The target is the UPF0235 protein Mal15_14770 from Planctomycetota.

Target sequence: MNERWDCKQVDAQTIRFRVRVTPKAKQATVGGTHDGALKVAVTEAPENGKANQAVVKAIAKQLSISRSSVAIVSGQTSRVKSVEVHGVSADQATERLGV

Starting nanobody, numbered sequentially along the chain: QVQLVESGGGLVQPGGSLRLSCVASGFPFDPDYIYFTGWFRQAPGKEREGLSRISSDDSGNTSYSDSVKGRFTISRDNAKNTVYLQMNSLKPEDTAVYYCARSRRLRLDAKYYDYWGQGTQVTVSS

Structure prediction before any mutation:
Amino acid sequence: MNERWDCKQVDAQTIRFRVRVTPKAKQATVGGTHDGALKVAVTEAPENGKANQAVVKAIAKQLSISRSSVAIVSGQTSRVKSVEVHGVSADQATERLGV
Amino acid sequence: QVQLVESGGGLVQPGGSLRLSCVASGFPFDPDYIYFTGWFRQAPGKEREGLSRISSDDSGNTSYSDSVKGRFTISRDNAKNTVYLQMNSLKPEDTAVYYCARSRRLRLDAKYYDYWGQGTQVTVSS
């Protein structure tokens, strides 16, 4: 069985993982992987941080946690970003995101 | 070399407003890495309390403690390397020394904050 995504446990309730973002998509989706990164599509354009805000919102929704518990921590201008999440374990995130 | 300096504290009547500033200097610039600037306070006889934090990126990710949500607003001006805390509807229980701090972690918890300012006094009294 191949590892499907690069998710790291930072502490007991904090994880980091990479996302690959498709802005201006027809539908917002979370799921699937590309090169170890979680795929996230958002309808918002990349300008003024709108796509990044939508990525945070979509991940928080899928994990059933507050948006304040999800943050982009690197790669804000890149299609591949690093995200930190508090309040779930790596196993819980894998299950809830379907990866 | 790295420094965070708070300003804007003072004496204010209940119901009043203050705006605190936190000016950062000496930190390396790296547009790929995101930092979080947080505001904390410590009232006499109490533990240091996290109030709000904001990410350095364009997403505008903010968090507020329940004690200040709706009354305080965090914002930033990256051109000036400054983060602000607008404090409205101030109450006597808001009296404290206010600190800004910086972290690479998203949690608003003092143990994750690596750099701290010296603090500015806010006093809310009749």

All structures and binding outcomes described here were predicted by a model, not measured.

With L106R and R107H introduced, the binder's predicted affinity fell sharply. In the starting CDR3, Leu106 lay against target Ser69, Val70, Ala71 and Glu84, while Arg107 rested on target His86 and hydrogen-bonded to it. The mutant could not be placed reliably. A long, charged side chain may have suited the leucine's partly nonpolar site poorly, though either change could have been responsible.

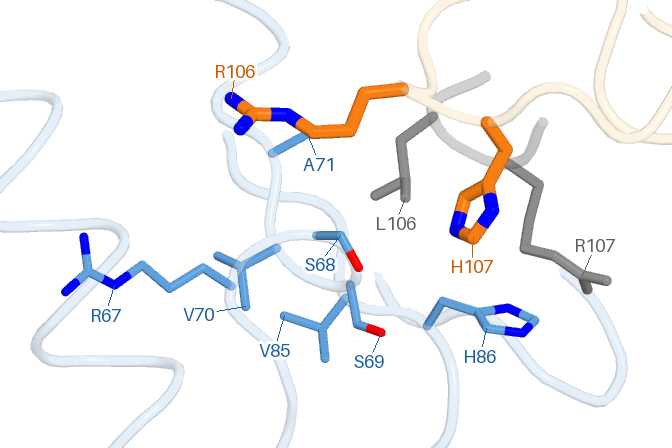
L106R and R107H near target Ser69, Val70, Ala71 and His86, with old side chains gray, new ones orange and target residues blue. Throughout, dashed lines are the polar contacts of just the one model drawn; only those that persist from model to model count as bonds in the text.

Relative to the parent sequence, meaning the best design so far, R53S, S59A and R107L weakened the predicted association. Binder Arg53 had hydrogen-bonded to the backbone of target Ser68, and binder Ser59 had met the target helix at Asn52 and Gln53. No dependable pose emerged, but serine probably lacked the reach of Arg53, and a leucine side chain could not replace the hydrogen bond to target His86.

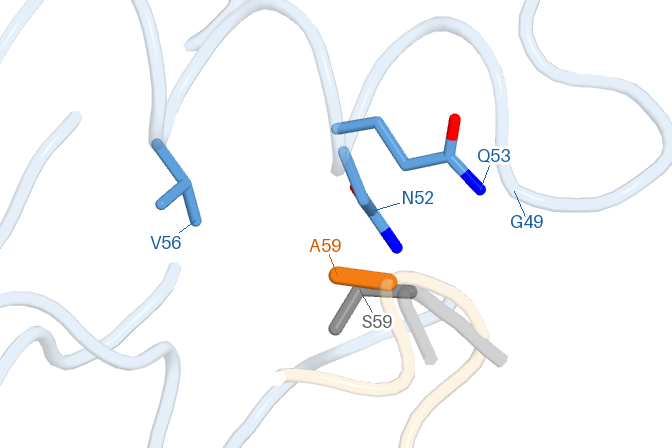
S59A beside target Gly49, Asn52, Gln53 and Val56.

Introduced into this binder, D57N and L106H were a large setback for predicted binding. Asp57 in CDR2 had leaned on target Gln76, and the mutant's position was too uncertain to assign new contacts. Histidine's polar ring may have fitted poorly against target Val70 and Ala71, although its effect was not isolated.

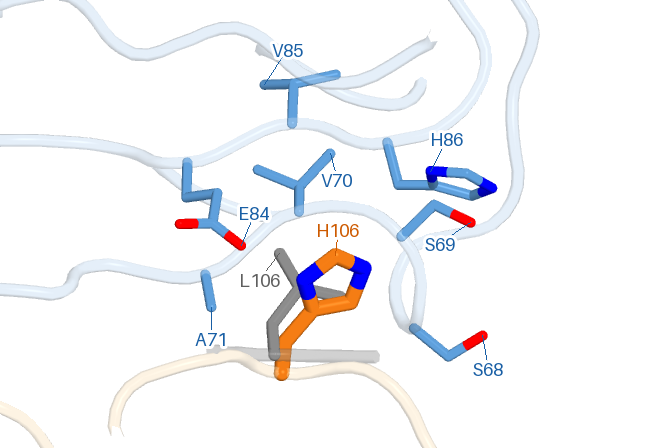
L106H laid onto the parent's pose, near target Ser69, Val70, Ala71 and Glu84.

The mutant carrying D32E and S59T gave a predicted affinity gain and became the parent sequence. In CDR1, Glu32 kept the main-chain hydrogen bond to target Gly75. In CDR2, Thr59 stayed against target Asn52 and packed against Gln53, where serine had made a backbone hydrogen bond. Threonine's extra methyl group may have fitted the helix better, but the gain belonged to the pair.

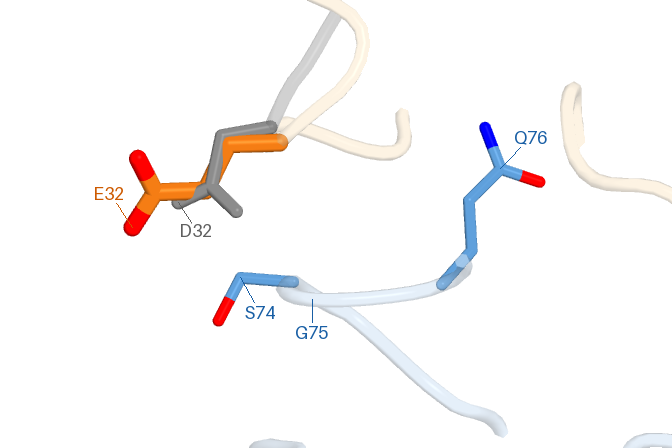
D32E beside target Ser74, Gly75 and Gln76.

With N61S and L106N introduced, computed affinity fell steeply. Binder Asn61 had hydrogen-bonded to the backbone of target Arg67 and Val70, and binder Leu106 had sat against target Ser69 and Glu84. The mutant had no trustworthy pose. Once more, a polar replacement for the leucine accompanied a large loss, suggesting that this site preferred a hydrocarbon side chain.

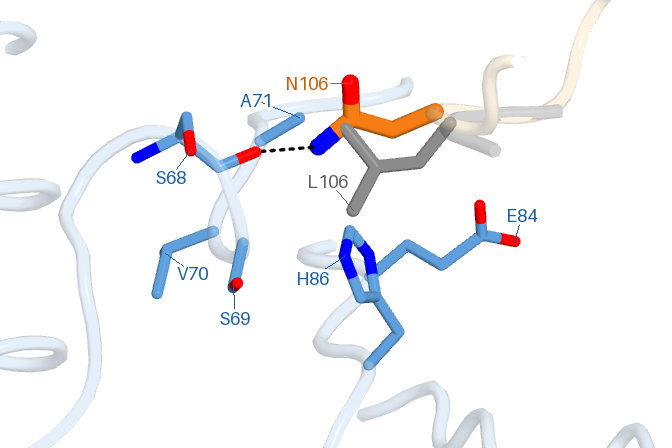
L106N near target Ser69, Val70, Ala71 and Glu84.

Relative to the parent sequence, Y33E and L106I strengthened the modelled association, and both were carried forward. Binder Tyr33 had only grazed target Val73, whereas Glu33 settled against Ser74. Binder Ile106 kept the backbone hydrogen bond to target Glu84 and extended its packing to Val70 and Ala71, as suited a nonpolar side chain. Binder Glu32 also gained a main-chain bond to target Gln76, although binder Ile34, Phe36 and Asp58 each lost some packing. Neither change could be credited alone.

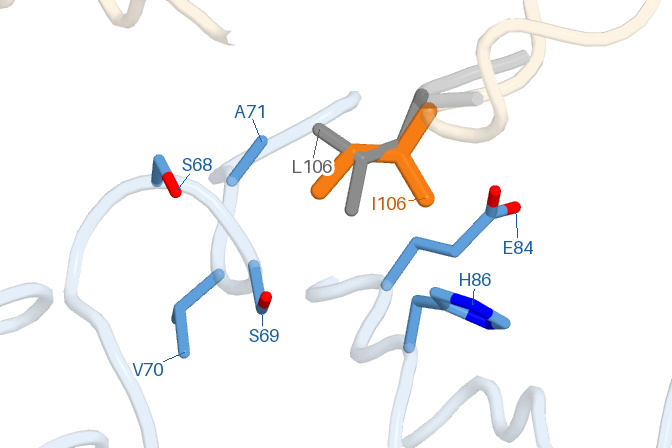
L106I against target Ser69, Val70, Ala71 and Glu84.

Introduced together, D58A and R105G were about neutral for predicted binding and were not kept. Binder Asp58 had only brushed the target, and alanine made no lasting contact. Binder Arg105 had formed salt bridges with target Asp11 and Glu84, but also sat near the positive charge of target Arg16. Glycine removed attraction and repulsion alike, and those effects may have offset each other.

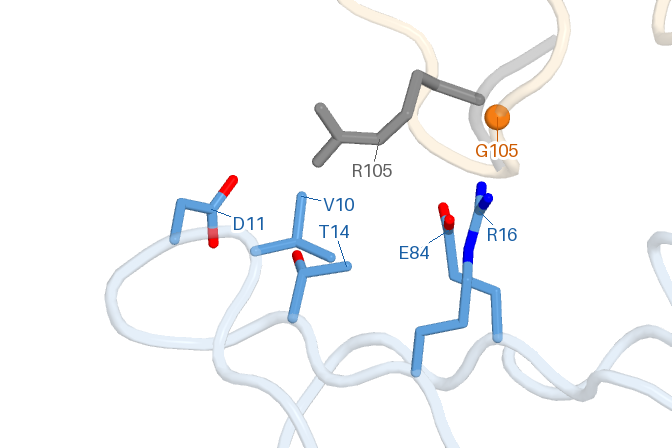
R105G near target Asp11, Arg16 and Glu84.

The mutant combining T37I, N61S and R105S showed a predicted affinity loss. Binder position 37 had no consistent target contact before or after, and Ser105 traded the salt bridges for a hydrogen bond to target Glu84. Binder Ser61 lost asparagine's bonds to the backbone of target Arg67 and Val70, plausibly because it was too short. CDR1 contacts shifted too, with Ile34 losing its main-chain bond to target Val73.

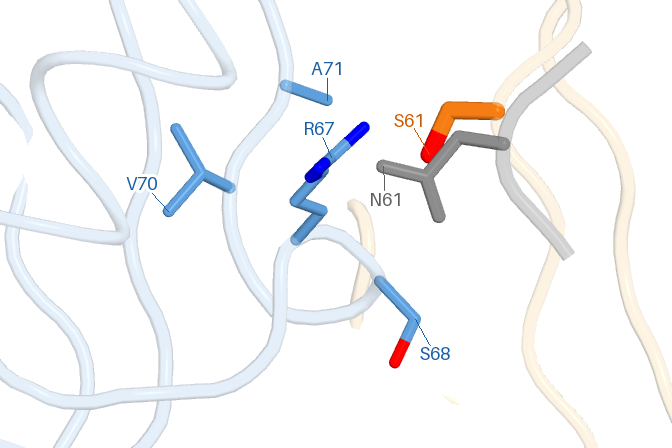
N61S beside target Arg67, Ser68, Val70 and Ala71.

With E32D and T59G introduced, predicted affinity fell. Binder Asp32 reproduced most of glutamate's contacts along the target loop from Gly75 to Thr77, but no longer packed against Thr77. Binder Gly59 hardly met target Gln53, on which threonine had rested. Both changes shortened a residue, so reduced surface contact was a reasonable explanation.

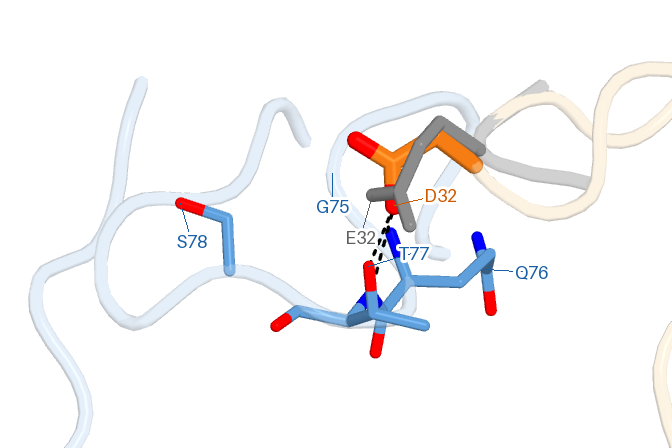
E32D beside target Gly75, Gln76, Thr77 and Ser78.

Relative to the parent sequence, R104Q, R107Y and Y112L greatly weakened the computed association. In the parent's CDR3, Arg104 made only glancing contact, but Arg107 formed a salt bridge with target Asp11 and lay against His86, while Tyr112 hydrogen-bonded to the same aspartate. The mutant could not be positioned with confidence. Stripping target Asp11 of these partners may have loosened this end of the interface.

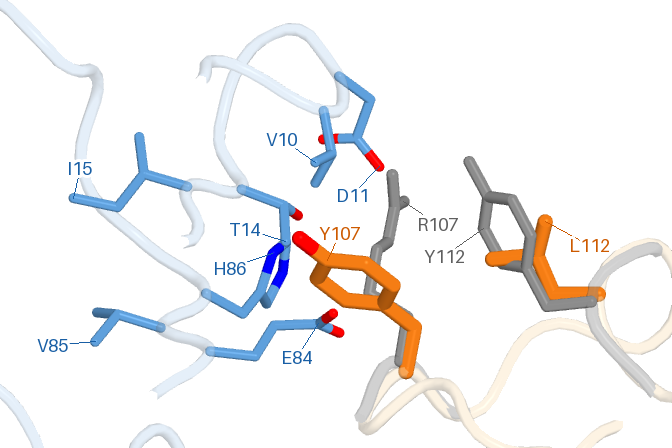
R107Y and Y112L laid onto the parent's pose, near target Asp11, Thr14 and His86.

Introduced into CDR2, D57G and D58K were a major setback for predicted binding. Both aspartates had touched the target only lightly. Gly57 made no stable contact, Lys58 reached target Asn48, and binder Glu32 lost its main-chain bond to target Gln76. These modest differences did not explain so large a loss, though altered loop charge or flexibility might have contributed.

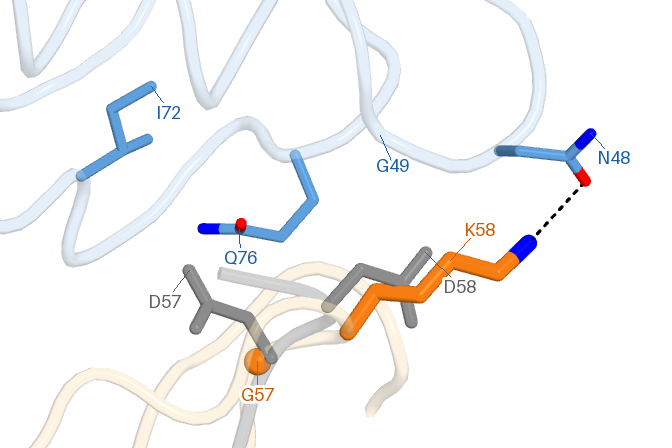
D58K and D57G near target Asn48, Gly49, Ile72 and Gln76.

The mutant carrying N61S and R105S gave a predicted affinity loss. Binder Ser105 again hydrogen-bonded to target Glu84, while Ser61 gave up the bonds to the target backbone and merely skimmed Ser68. The pair had now fared worse both with and without T37I, so that change was not needed to explain the earlier decline.

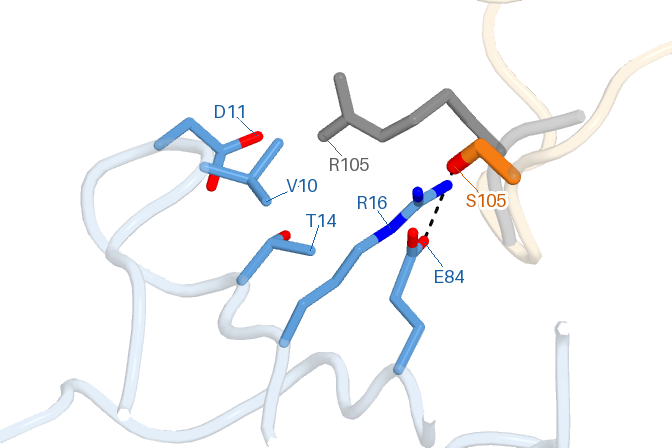
R105S near target Asp11, Arg16 and Glu84.

With T37I, R105S and I106L introduced, predicted affinity rose, and this mutant became the parent sequence. Binder Ile37 made no regular target contact, and Leu106 touched the same target residues as isoleucine had. Binder Ser105 hydrogen-bonded to target Glu84 without placing a positive charge near Arg16. Elsewhere, binder Pro31 and Asp57 gained contact with target Gln76, and binder Phe36 with target Val73, while binder Glu32, Glu33 and Asn61 lost some contact. R105S was thus compatible with a gain when Asn61 remained, pointing to N61S as the likelier cause of the earlier losses.

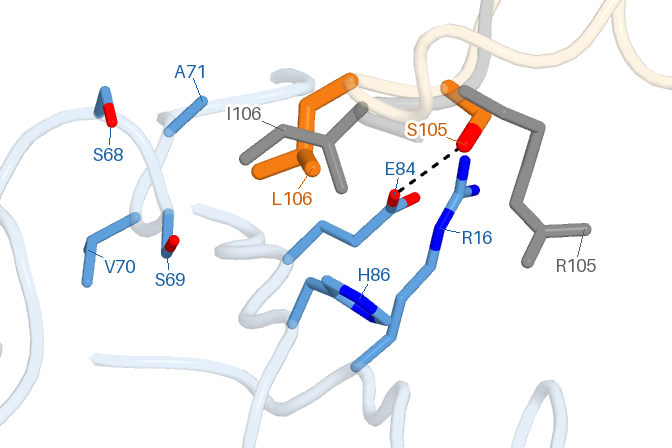
I106L and R105S near target Arg16, Ser69, Val70, Ala71 and Glu84.

Relative to the new parent sequence, I34V and F36Y severely weakened the predicted association. In CDR1, Ile34 had covered target Ile72, Val73, Ser74 and Gln76, and Phe36 had lain on target Ala71 and Val73. No reliable pose was found for the mutant. Although both changes looked conservative, removing a carbon and adding a hydroxyl may have spoiled a close fit on this largely nonpolar strand.

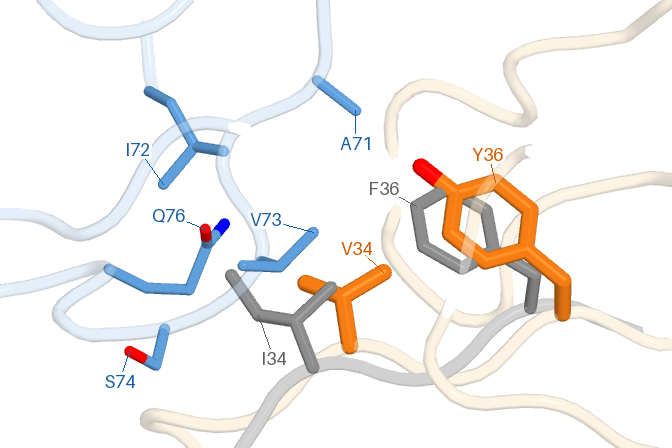
I34V and F36Y beside target Ala71, Ile72, Val73 and Ser74.

Introduced into this binder, E32D, S105R and L106I were a large setback for modelled binding. Binder Arg105 regained its salt bridges with target Asp11 and Glu84, and Ile106 retained leucine's contacts. The shorter Asp32 lost part of glutamate's hold on the target's Gly75 to Thr77 loop, binder Pro31 and Asp58 lost backbone bonds to target Gln76, and binder Phe36 left target Val73. The salt bridges apparently could not compensate for these losses.

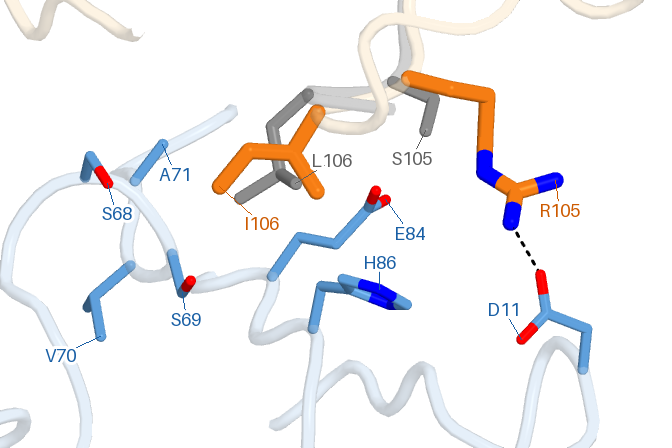
L106I and S105R near target Asp11, Val70, Ala71 and Glu84.

The mutant combining D58N and S105K showed a large predicted affinity loss. In this parent, binder Asp58 was well engaged, hydrogen-bonding with target Gly49, Asn52 and Gln76, whereas neutral Asn58 held no steady contact. Binder Lys105 lost serine's bond to target Glu84 and brought a positive charge close to Arg16. Lost hydrogen bonds and charge repulsion could both have contributed.

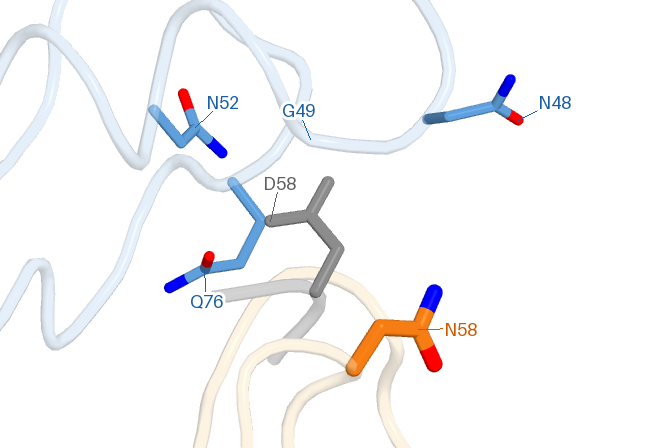
D58N near target Asn48, Gly49, Asn52 and Gln76.

With D57L and S105T introduced, predicted affinity fell sharply. Binder Leu57 still lay against target Gln76, but neighbouring Asp58 lost its packing on target Gly49 and its backbone bond to Gln76, and binder Thr59 no longer packed against target Asn52. Binder Thr105 lost the hydrogen bond to target Glu84. Leucine may have disturbed CDR2, and threonine's branch may have misdirected its hydroxyl.

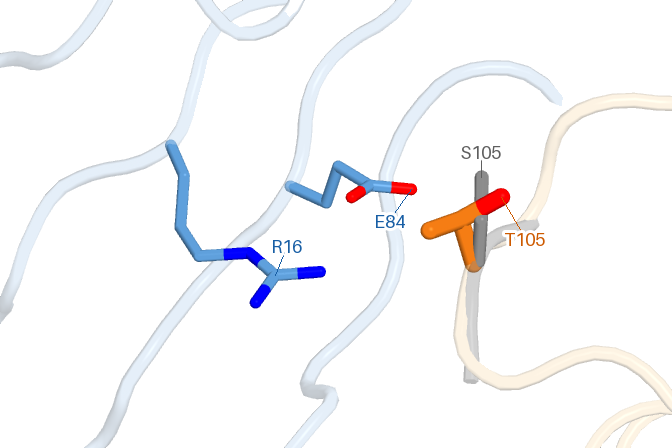
S105T beside target Arg16 and Glu84.

The best design overall was the mutant made with T37I, R105S and I106L. It differed from the start by D32E, Y33E, T37I, S59T and R105S, and was predicted to bind far better, although confidence in its modelled interface was only moderate.

Final sequence: QVQLVESGGGLVQPGGSLRLSCVASGFPFDPEEIYFIGWFRQAPGKEREGLSRISSDDTGNTSYSDSVKGRFTISRDNAKNTVYLQMNSLKPEDTAVYYCARSRSLRLDAKYYDYWGQGTQVTVSS

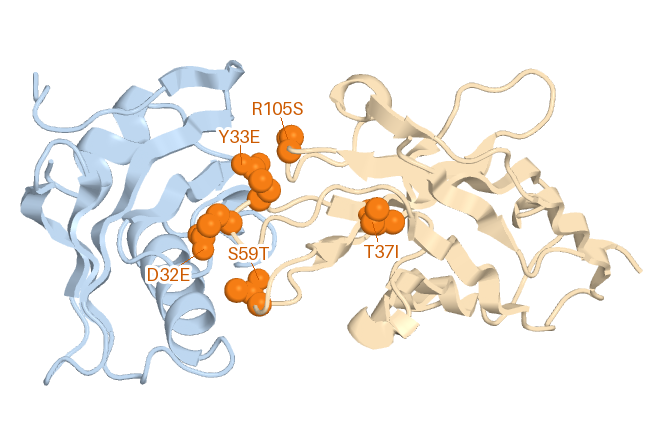
The whole final complex, with the target pale blue, the binder pale orange and side chains that differ from the start as orange spheres.

The predictions favored a binder that covered the target's Val70 to Ser74 strand with nonpolar side chains: Ile34, Phe36, and leucine or isoleucine at 106. Around these, they favored polar groups with enough reach. Binder Glu32 held the target's Gly75 to Thr77 loop, Arg53 and Asn61 bonded to target backbone between Arg67 and Val70, and Asp57, Asp58 and Thr59 spanned from target Gln76 to the helix at Asn52 and Gln53. In CDR3, the preferred arrangement set Arg107 and Tyr112 against target Asp11, with a small, neutral serine at 105 beside target Glu84 and Arg16.

The predictions disfavored polar or charged residues at binder position 106, shorter side chains at 32 and 61, and replacement of Arg107 or Asp57. Lysine or asparagine at 58, lysine or threonine at 105, and even the mild pairing of Val34 with Tyr36 also accompanied large predicted losses. Because every mutant carried several changes, these preferences remained inferences, best supported where a pattern recurred, as at binder positions 61 and 106.